Designing a minibinder against a Rhizobiaceae helix-turn-helix protein

Our target was a helix-turn-helix domain-containing protein from Rhizobiaceae, or possibly one domain of it: MKICGRKAKSEMLADHTSNPNTLAGGFAPATSSLPIRPGAERRSGLTPWQCRRVCAYVSANIANPIRVSDLATEAGISVGHFARGFMITFGTSPSSFIRAERIAKAKDIMSSSSRPLSFVAKQCGLADHAHFCRLFRRFEGVSPSAWRQRELREVGTARLNF

The starting design was an 84-residue minibinder: MLEKYVAEVKSEKDLRELAREIKERLEELLGSKATLSSFYLNKDEDGNPKLTFIMRHKGNIIIVTLAERDGRYSLSSVMILDLN

Predicted complex (target, then binder):
């Protein structure tokens, strides 16, 4: 068992409060033929408590560089354990998740303000404008400026009653 | 490369429609708008296909997991992470 004594108890409590389907899905097909292994925490995802700490850290540091090792520290486990558990729970890598959150933050700023796109990129930790535009197109299918223009048109259309 | 999970789902159009439906149902339940951050097709610990949707709502993160059975995806879990 990896010594990450900071978090073992929290995992147990989170499991107690989690969705009943999680408990039901864990035992069905193979439990009768597998040895009982109390230290096999690597076969499950992150606990809700670990997820909360990681997501809070990402949100608080979205404008700055974020290292995967910092997220593993927040979860109280090794980087290897963290990467595997994160993939199980979030369905993607930590770095891909961070990029998605930065784009989501960018959309929030662009929808709620008229700040220039350079400001938006900086607030989302995407200081390179070209990289921001490329990443945004990957996630949204259109440029940031086109996305913002469409957003304004849709709001205007919804307010016009004829 | 990781964005390929989104695009390599057999029909990106079908996944976008499913994501929209889930988002709308969550908005009805929550009483306000949510934002879809991303979605991914991958496998659970047993190697079975699953879909994971990550959404934002009032600063919270919502993780919705659908499990595949007999060609259909159904809700497996919803995790709401209160980040306040």
């Amino acid at each position: 068992m990896k010594i990450c004594g900071r978090k073992a108890k929290s995992e147990m409590l989170a499991d107690h409060t989690s969705n009943p389907n999680t408990l039901a899905g864990g035992f069905a097909p193979a439990t009768s033929s597998l040895p009982i292994r109390p230290g096999a925490e690597r076969r499950s995802g992150l606990t809700p408590w670990q997820c909360r700490r990681v997501c809070a850290y990402v949100s608080a540091n979205i404008a700055n560089p974020i290292r995967v090792s910092d997220l593993a520290t927040e979860a109280g486990i090794s980087v290897g354990h963290f990467a595997r558990g994160f993939m199980i729970t979030f369905g993607t890598s930590p770095s891909s998740f961070i990029r998605a959150e930065r784009i989501a933050k960018a959309k929030d700023i662009m929808s709620s303000s008229s700040r220039p796109l350079s400001f938006v990129a900086k607030q989302c930790g995407l200081a390179d404008h070209a990289h921001f535009c490329r990443l945004f197109r990957r996630f949204e299918g259109v440029s940031p400026s086109a996305w913002r223009q469409r957003e304004l048109r849709e709001v205007g259309t919804a307010r016009l009653n004829f | 490369m990781l964005e390929k999970y989104v695009a390599e789902v057999k029909s990106e159009k079908d996944l976008r429609e499913l994501a929209r439906e889930i988002k709308e149902r969550l908005e009805e339940l929550l009483g306000s708008k949510a934002t879809l951050s991303s979605f991914y097709l991958n496998k659970d610990e047993d190697g079975n296909p699953k879909l994971t949707f990550i959404m934002r709502h009032k600063g919270n993160i919502i993780i919705v997991t659908l499990a595949e059975r007999d060609g259909r995806y159904s809700l497996s879990s919803v995790m709401i992470l209160d980040l306040n």

The site was mostly helical, and the binder met it with four strands. On the target, picture a hydrophobic patch of Cys51, Cys55, Phe90 and Phe97, exposed backbone at Ile88 and Gly91, and an acidic edge at Glu101 and Asp108. Every structure and binding outcome here was computed, and none was measured. Each round made substitutions in the best design so far, the current lead.

Round one combined L2F and I61M. The binder's Leu2 had no lasting target contact, while Ile61, on strand 3, rested against target Cys55. After these substitutions, the binder was predicted to bind more loosely. Met61 also reached target Phe97, but the pose moved and the binder's Glu45 left target Ile88. That movement may have offset the gain, and the starting design remained the current lead.

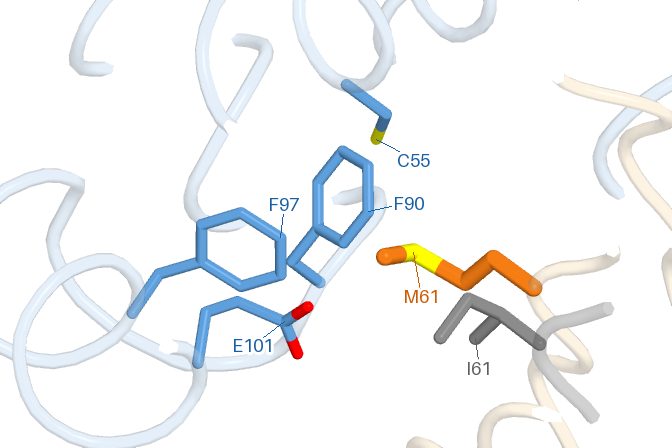
I61M, with the old side chain in gray, the new one in orange, and target Cys55, Phe90, Phe97 and Glu101 in blue. Dashes in these pictures mark polar contacts in a single prediction; the text goes by what most predictions agree on, which may be fewer bonds.

Round two paired L2H with K50L, replacing a strand 2 lysine that hydrogen-bonded to the backbone of target Ile88. Relative to the current lead, the pair made the modelled interaction much weaker. Neither new residue settled against the target. A leucine side chain cannot donate a hydrogen bond, which plausibly contributed.

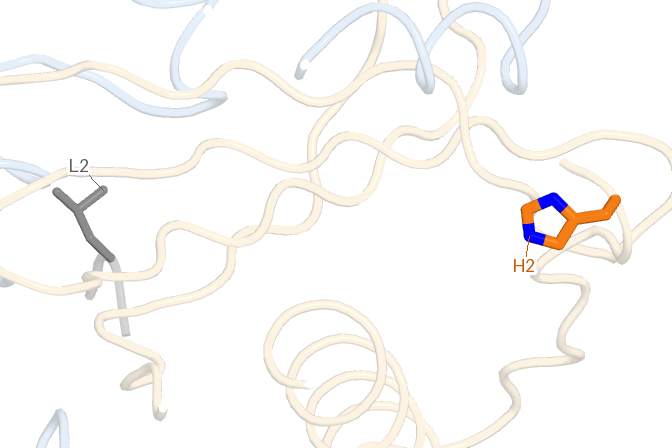
L2H, with the old binder overlaid on the new pose and no target residue near enough to draw.

Round three tried I54F and I61Y. Ile54, on the binder's strand 2, lay against target Phe90 and Phe97, and Ile61 against Cys55. When these substitutions entered the current lead, predicted binding declined sharply. Both new rings touched target Cys55 and Glu101, and Phe54 kept the old partners too. Perhaps two large rings crowded the same patch.

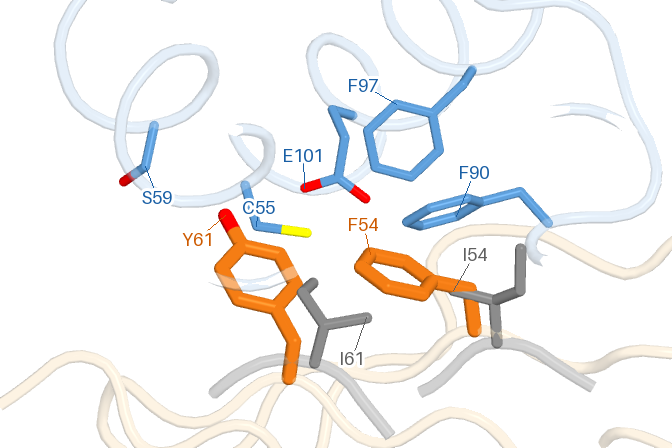
I54F and I61Y among target Cys55, Ser59, Phe90, Phe97 and Glu101.

Round four brought L2I, away from the interface, and I61F, again at the contact with target Cys55. Once they were introduced, the design was expected to bind more tightly, and it became the current lead. Phe61 spanned target Cys55, Phe97 and Glu101, while Ile2 made no regular contact. A phenyl ring probably covered this surface well, at least with isoleucine still at binder position 54.

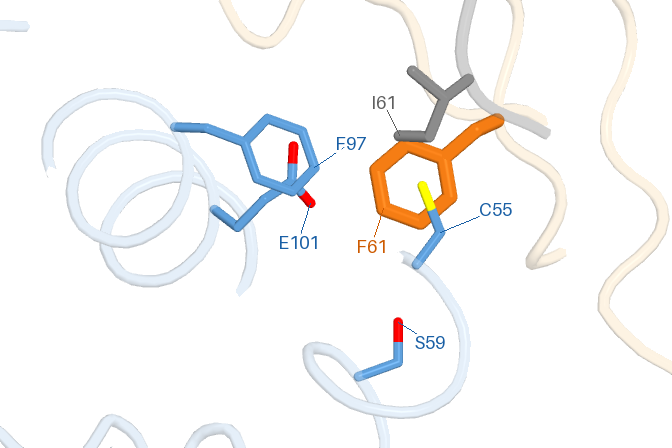
I61F beside target Cys55, Ser59, Phe97 and Glu101.

Round five tested N42L and E45D. Asn42, on the binder's strand 1, hydrogen-bonded to the backbone of target Gly91, and the loop residue Glu45 touched target Ile88. Judged against the current lead, this variant's computed hold was looser. Leu42 met target Met87 and Gly91, and Asp45 formed a salt bridge with target Arg43. Those gains may not have repaid the lost hydrogen bond.

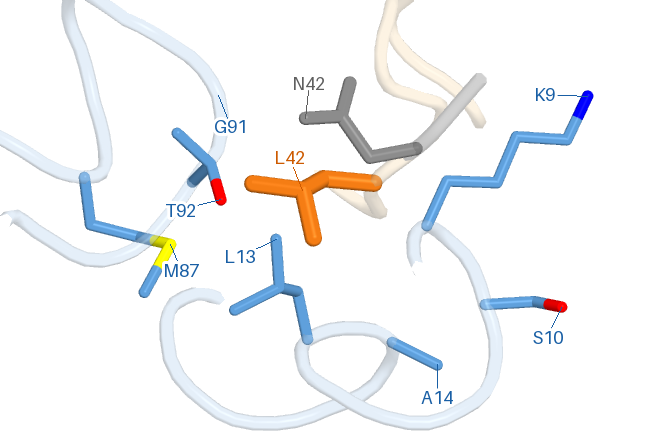
N42L with nearby target residues, including Met87, Gly91 and Thr92.

Round six made R56K and L81N. The binder's Arg56, on strand 2, formed a salt bridge with target Glu101, and Leu81, on strand 4, leaned on target Cys51. Relative to the current lead, this was predicted to be a far poorer binder. Lys56 kept the bridge and Asn81 touched target Cys51 and Arg52, but the binder's Leu83 lost target Cys55 and Ala56. A polar amide may have unsettled this hydrophobic stretch, though the lysine could share the blame.

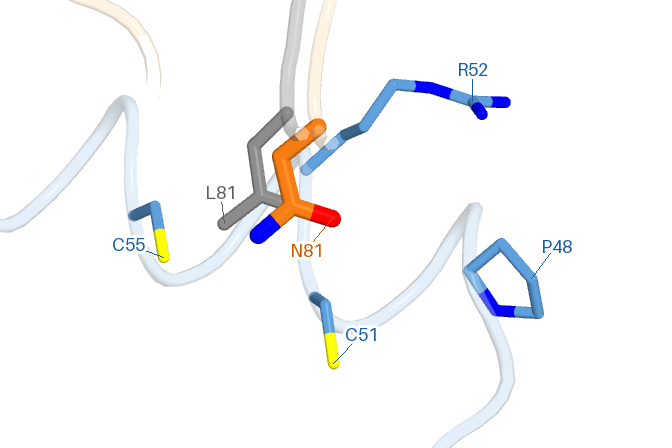
L81N near target Pro48, Cys51, Arg52 and Cys55.

Round seven combined K13E and E45Q. Lys13, on the binder's first helix, had no regular target partner, and Glu45 touched target Ile88. After these substitutions, the binder was predicted to bind more tightly, and both were carried forward. Glu13 stayed free. Gln45 lay against target Arg42 and Arg43, hydrogen-bonding to the latter's backbone, and the binder's Asp46 gained a salt bridge to target Arg42. Better seating of this loop seemed the likeliest explanation.

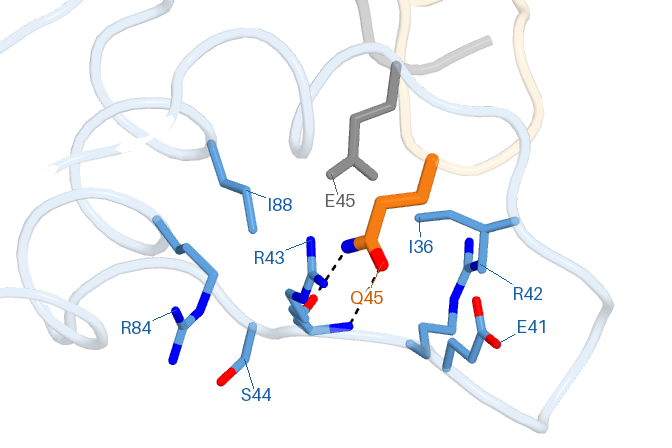
E45Q with surrounding target residues, including Arg42, Arg43 and Ile88.

Round eight tried D46Y, at that salt bridge, and T52S, where the binder's strand 2 met target Phe90. Compared with the current lead, the pair made the computed interaction much weaker. Tyr46 found no stable partner, Ser52 only grazed target Phe90 and Gly91, and Gln45 slipped off target Arg42. Losing the charge, threonine's methyl group, or both could have been responsible.

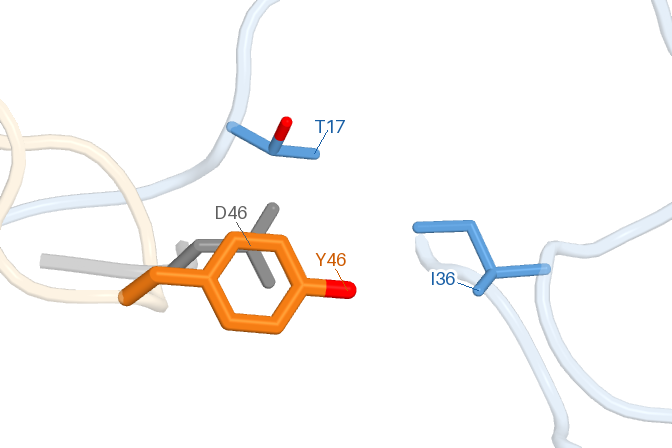
D46Y near target Thr17 and Ile36, with the old binder overlaid on the new pose.

Round nine paired S11A, in a binder loop without steady target contact, with I54V, at the isoleucine touching target Phe90 and Phe97. With these in the current lead, predicted binding fell steeply. Val54 retained only Phe97, and the binder adopted a different pose. Since variants with larger and smaller side chains had both fared badly, position 54 seemed sensitive to size, although neither substitution was tested alone.

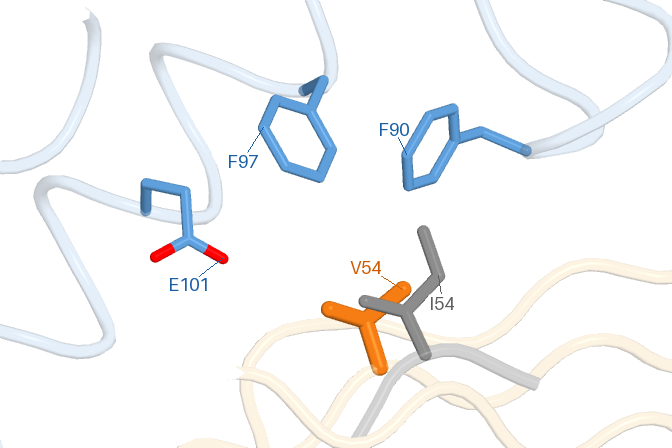
I54V beside target Phe90, Phe97 and Glu101.

Round ten introduced E12L and F61T. Glu12, on the binder's first helix, touched target Arg6, and Phe61 covered target Cys55, Phe97 and Glu101. Once both were in, the design became a much weaker binder in the prediction. Leu12 lost its contact and Thr61 reached only Cys55, though the binder's Arg56 gained a salt bridge to target Asp108. Threonine was probably too small and polar to replace the ring.

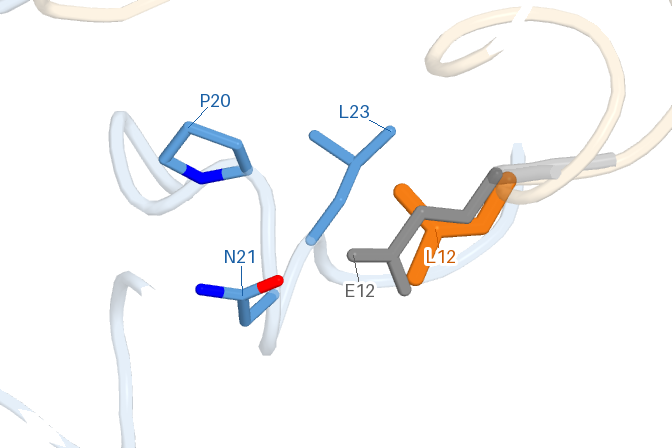
E12L near target Pro20, Asn21 and Leu23, with the old binder overlaid on the new pose.

Round eleven made S37R and I63V. The binder's Ser37, on strand 1, hydrogen-bonded to target Glu101, and Ile63, on strand 3, touched target Phe90. Judged against the current lead, the variant's modelled hold was firmer, so it took over. Arg37 formed salt bridges with target Glu101 and Asp108 and lay across Ala104. Val63 kept its contact, and the binder's Arg56 gained a hydrogen bond to target Ser59. A long, positive side chain plausibly suited the acidic edge, though valine's share could not be separated.

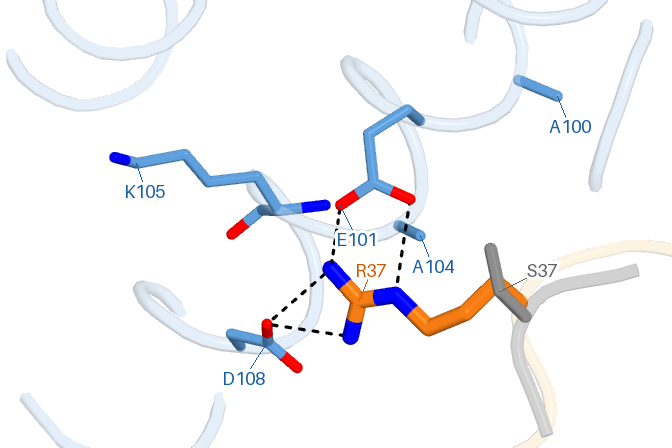
S37R beside target Ala100, Glu101, Ala104, Lys105 and Asp108.

Round twelve tested D46F and R56F. By now the binder's Asp46 had no lasting partner, while Arg56 engaged target Ser59 and Glu101. Relative to the current lead, this was expected to be a far poorer binder. Phe46 merely brushed target Thr17, Phe56 made no stable contact, and the binder's Arg37 and Gln45 lost their bonds to target Asp108 and Arg43, respectively. The rings probably disrupted these polar networks.

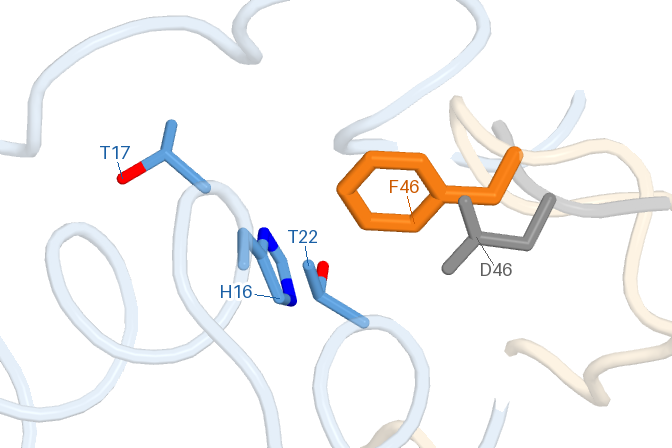
D46F near target His16, Thr17 and Thr22, with the old binder overlaid on the new pose.

Round thirteen combined L36F and K43R, both on the binder's strand 1 and neither at a steady target contact. When they entered the current lead, computed binding dropped sharply. The pose moved, but neither new residue engaged the target, so the contacts did not explain the loss.

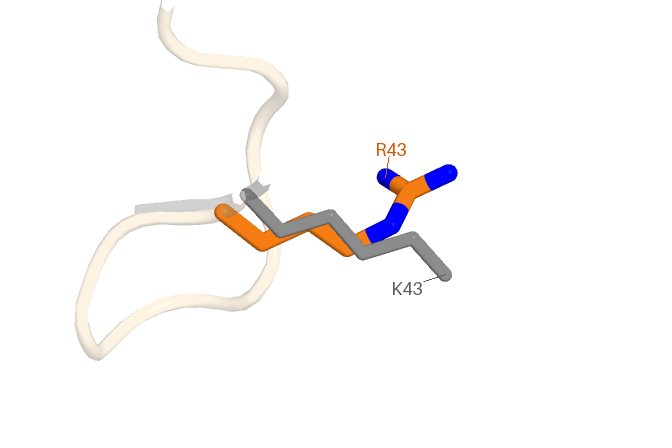
K43R, with the old binder overlaid on the new pose and no target residue near enough to draw.

Round fourteen paired V6E, in a binder loop with no regular target contact, with K50L, at the lysine bonded to the backbone of target Ile88. Once they were introduced, the design was predicted to be a weaker binder. Glu6 found no partner, and Leu50 only skimmed Ile88. Both variants carrying K50L had lost ground, which suggested that the hydrogen bond mattered.

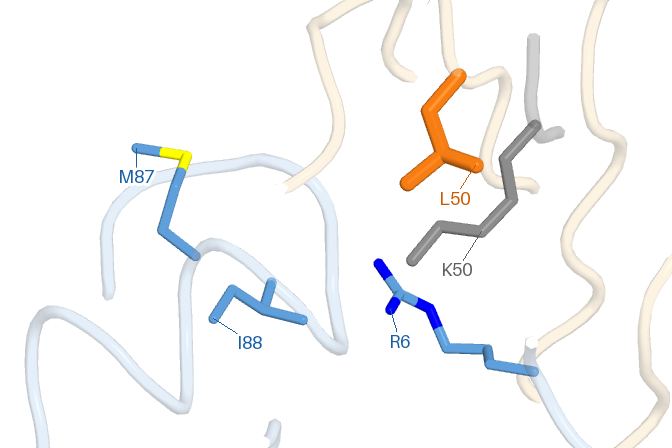
K50L near target Arg6, Met87 and Ile88.

Round fifteen tried Y40F with K43R. The binder's Tyr40, on strand 1, rested on target Gly91 and Thr92, while Lys43 had no lasting contact. Judged against the current lead, the predicted hold was about the same, and the pair was not kept. Phe40 touched target Thr92 and Ala100, and the new arginine stayed free. The tyrosine hydroxyl therefore looked dispensable, and L36F became the likelier cause of the loss in round thirteen.

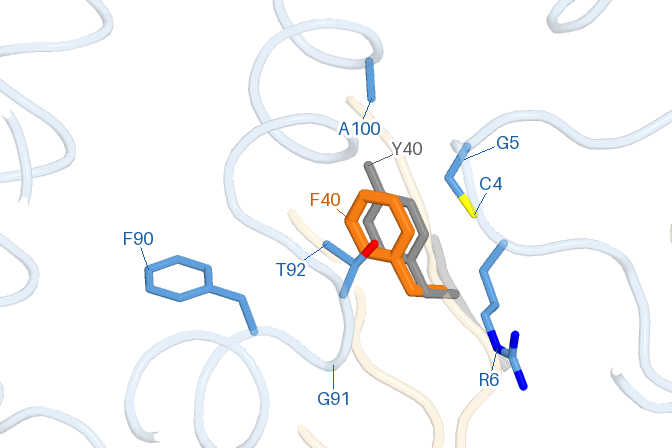
Y40F with surrounding target residues, including Gly91, Thr92 and Ala100.

The best design overall came from round eleven. It carried L2I, K13E, S37R, E45Q, I61F and I63V, had a confidently modelled interface, and was predicted to bind far better than the start.

Its sequence was: MIEKYVAEVKSEEDLRELAREIKERLEELLGSKATLRSFYLNKDQDGNPKLTFIMRHKGNFIVVTLAERDGRYSLSSVMILDLN

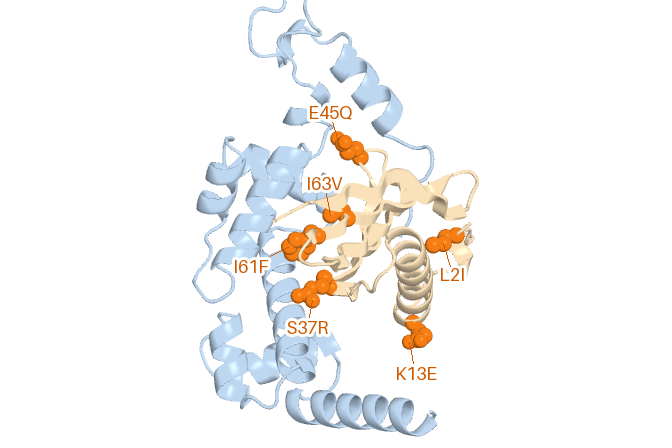
The final complex, with the target in pale blue, the binder in pale orange, and side chains that differ from the start as orange spheres.

So what did this target want from a binder? Because substitutions came in pairs, the answer for any one position remained an inference. At the center, the predictions favored closely fitted, largely hydrophobic packing: binder Phe61 over target Cys55 and Phe97, Ile54 against Phe97, and Thr52 and Val63 against Phe90. Alongside, the binder's nonpolar Met79, Leu81 and Leu83 covered the target helix from Pro48 to Ala56, and an aromatic ring at binder position 40 lay on target Thr92.

Around that center, the predictions favored arginines at binder positions 37 and 56, facing the acidic edge, and hydrogen-bonding side chains at Asn42, Gln45 and Lys50, reaching the backbone of target Gly91, Arg43 and Ile88, respectively. They disfavored variants that put hydrophobic residues at binder positions 42, 46, 50 or 56, resized Ile54, trimmed Thr52 or Phe61, made Leu81 polar, or enlarged Leu36. Several losing designs gained contacts, so each new contact had to be weighed against what was lost elsewhere.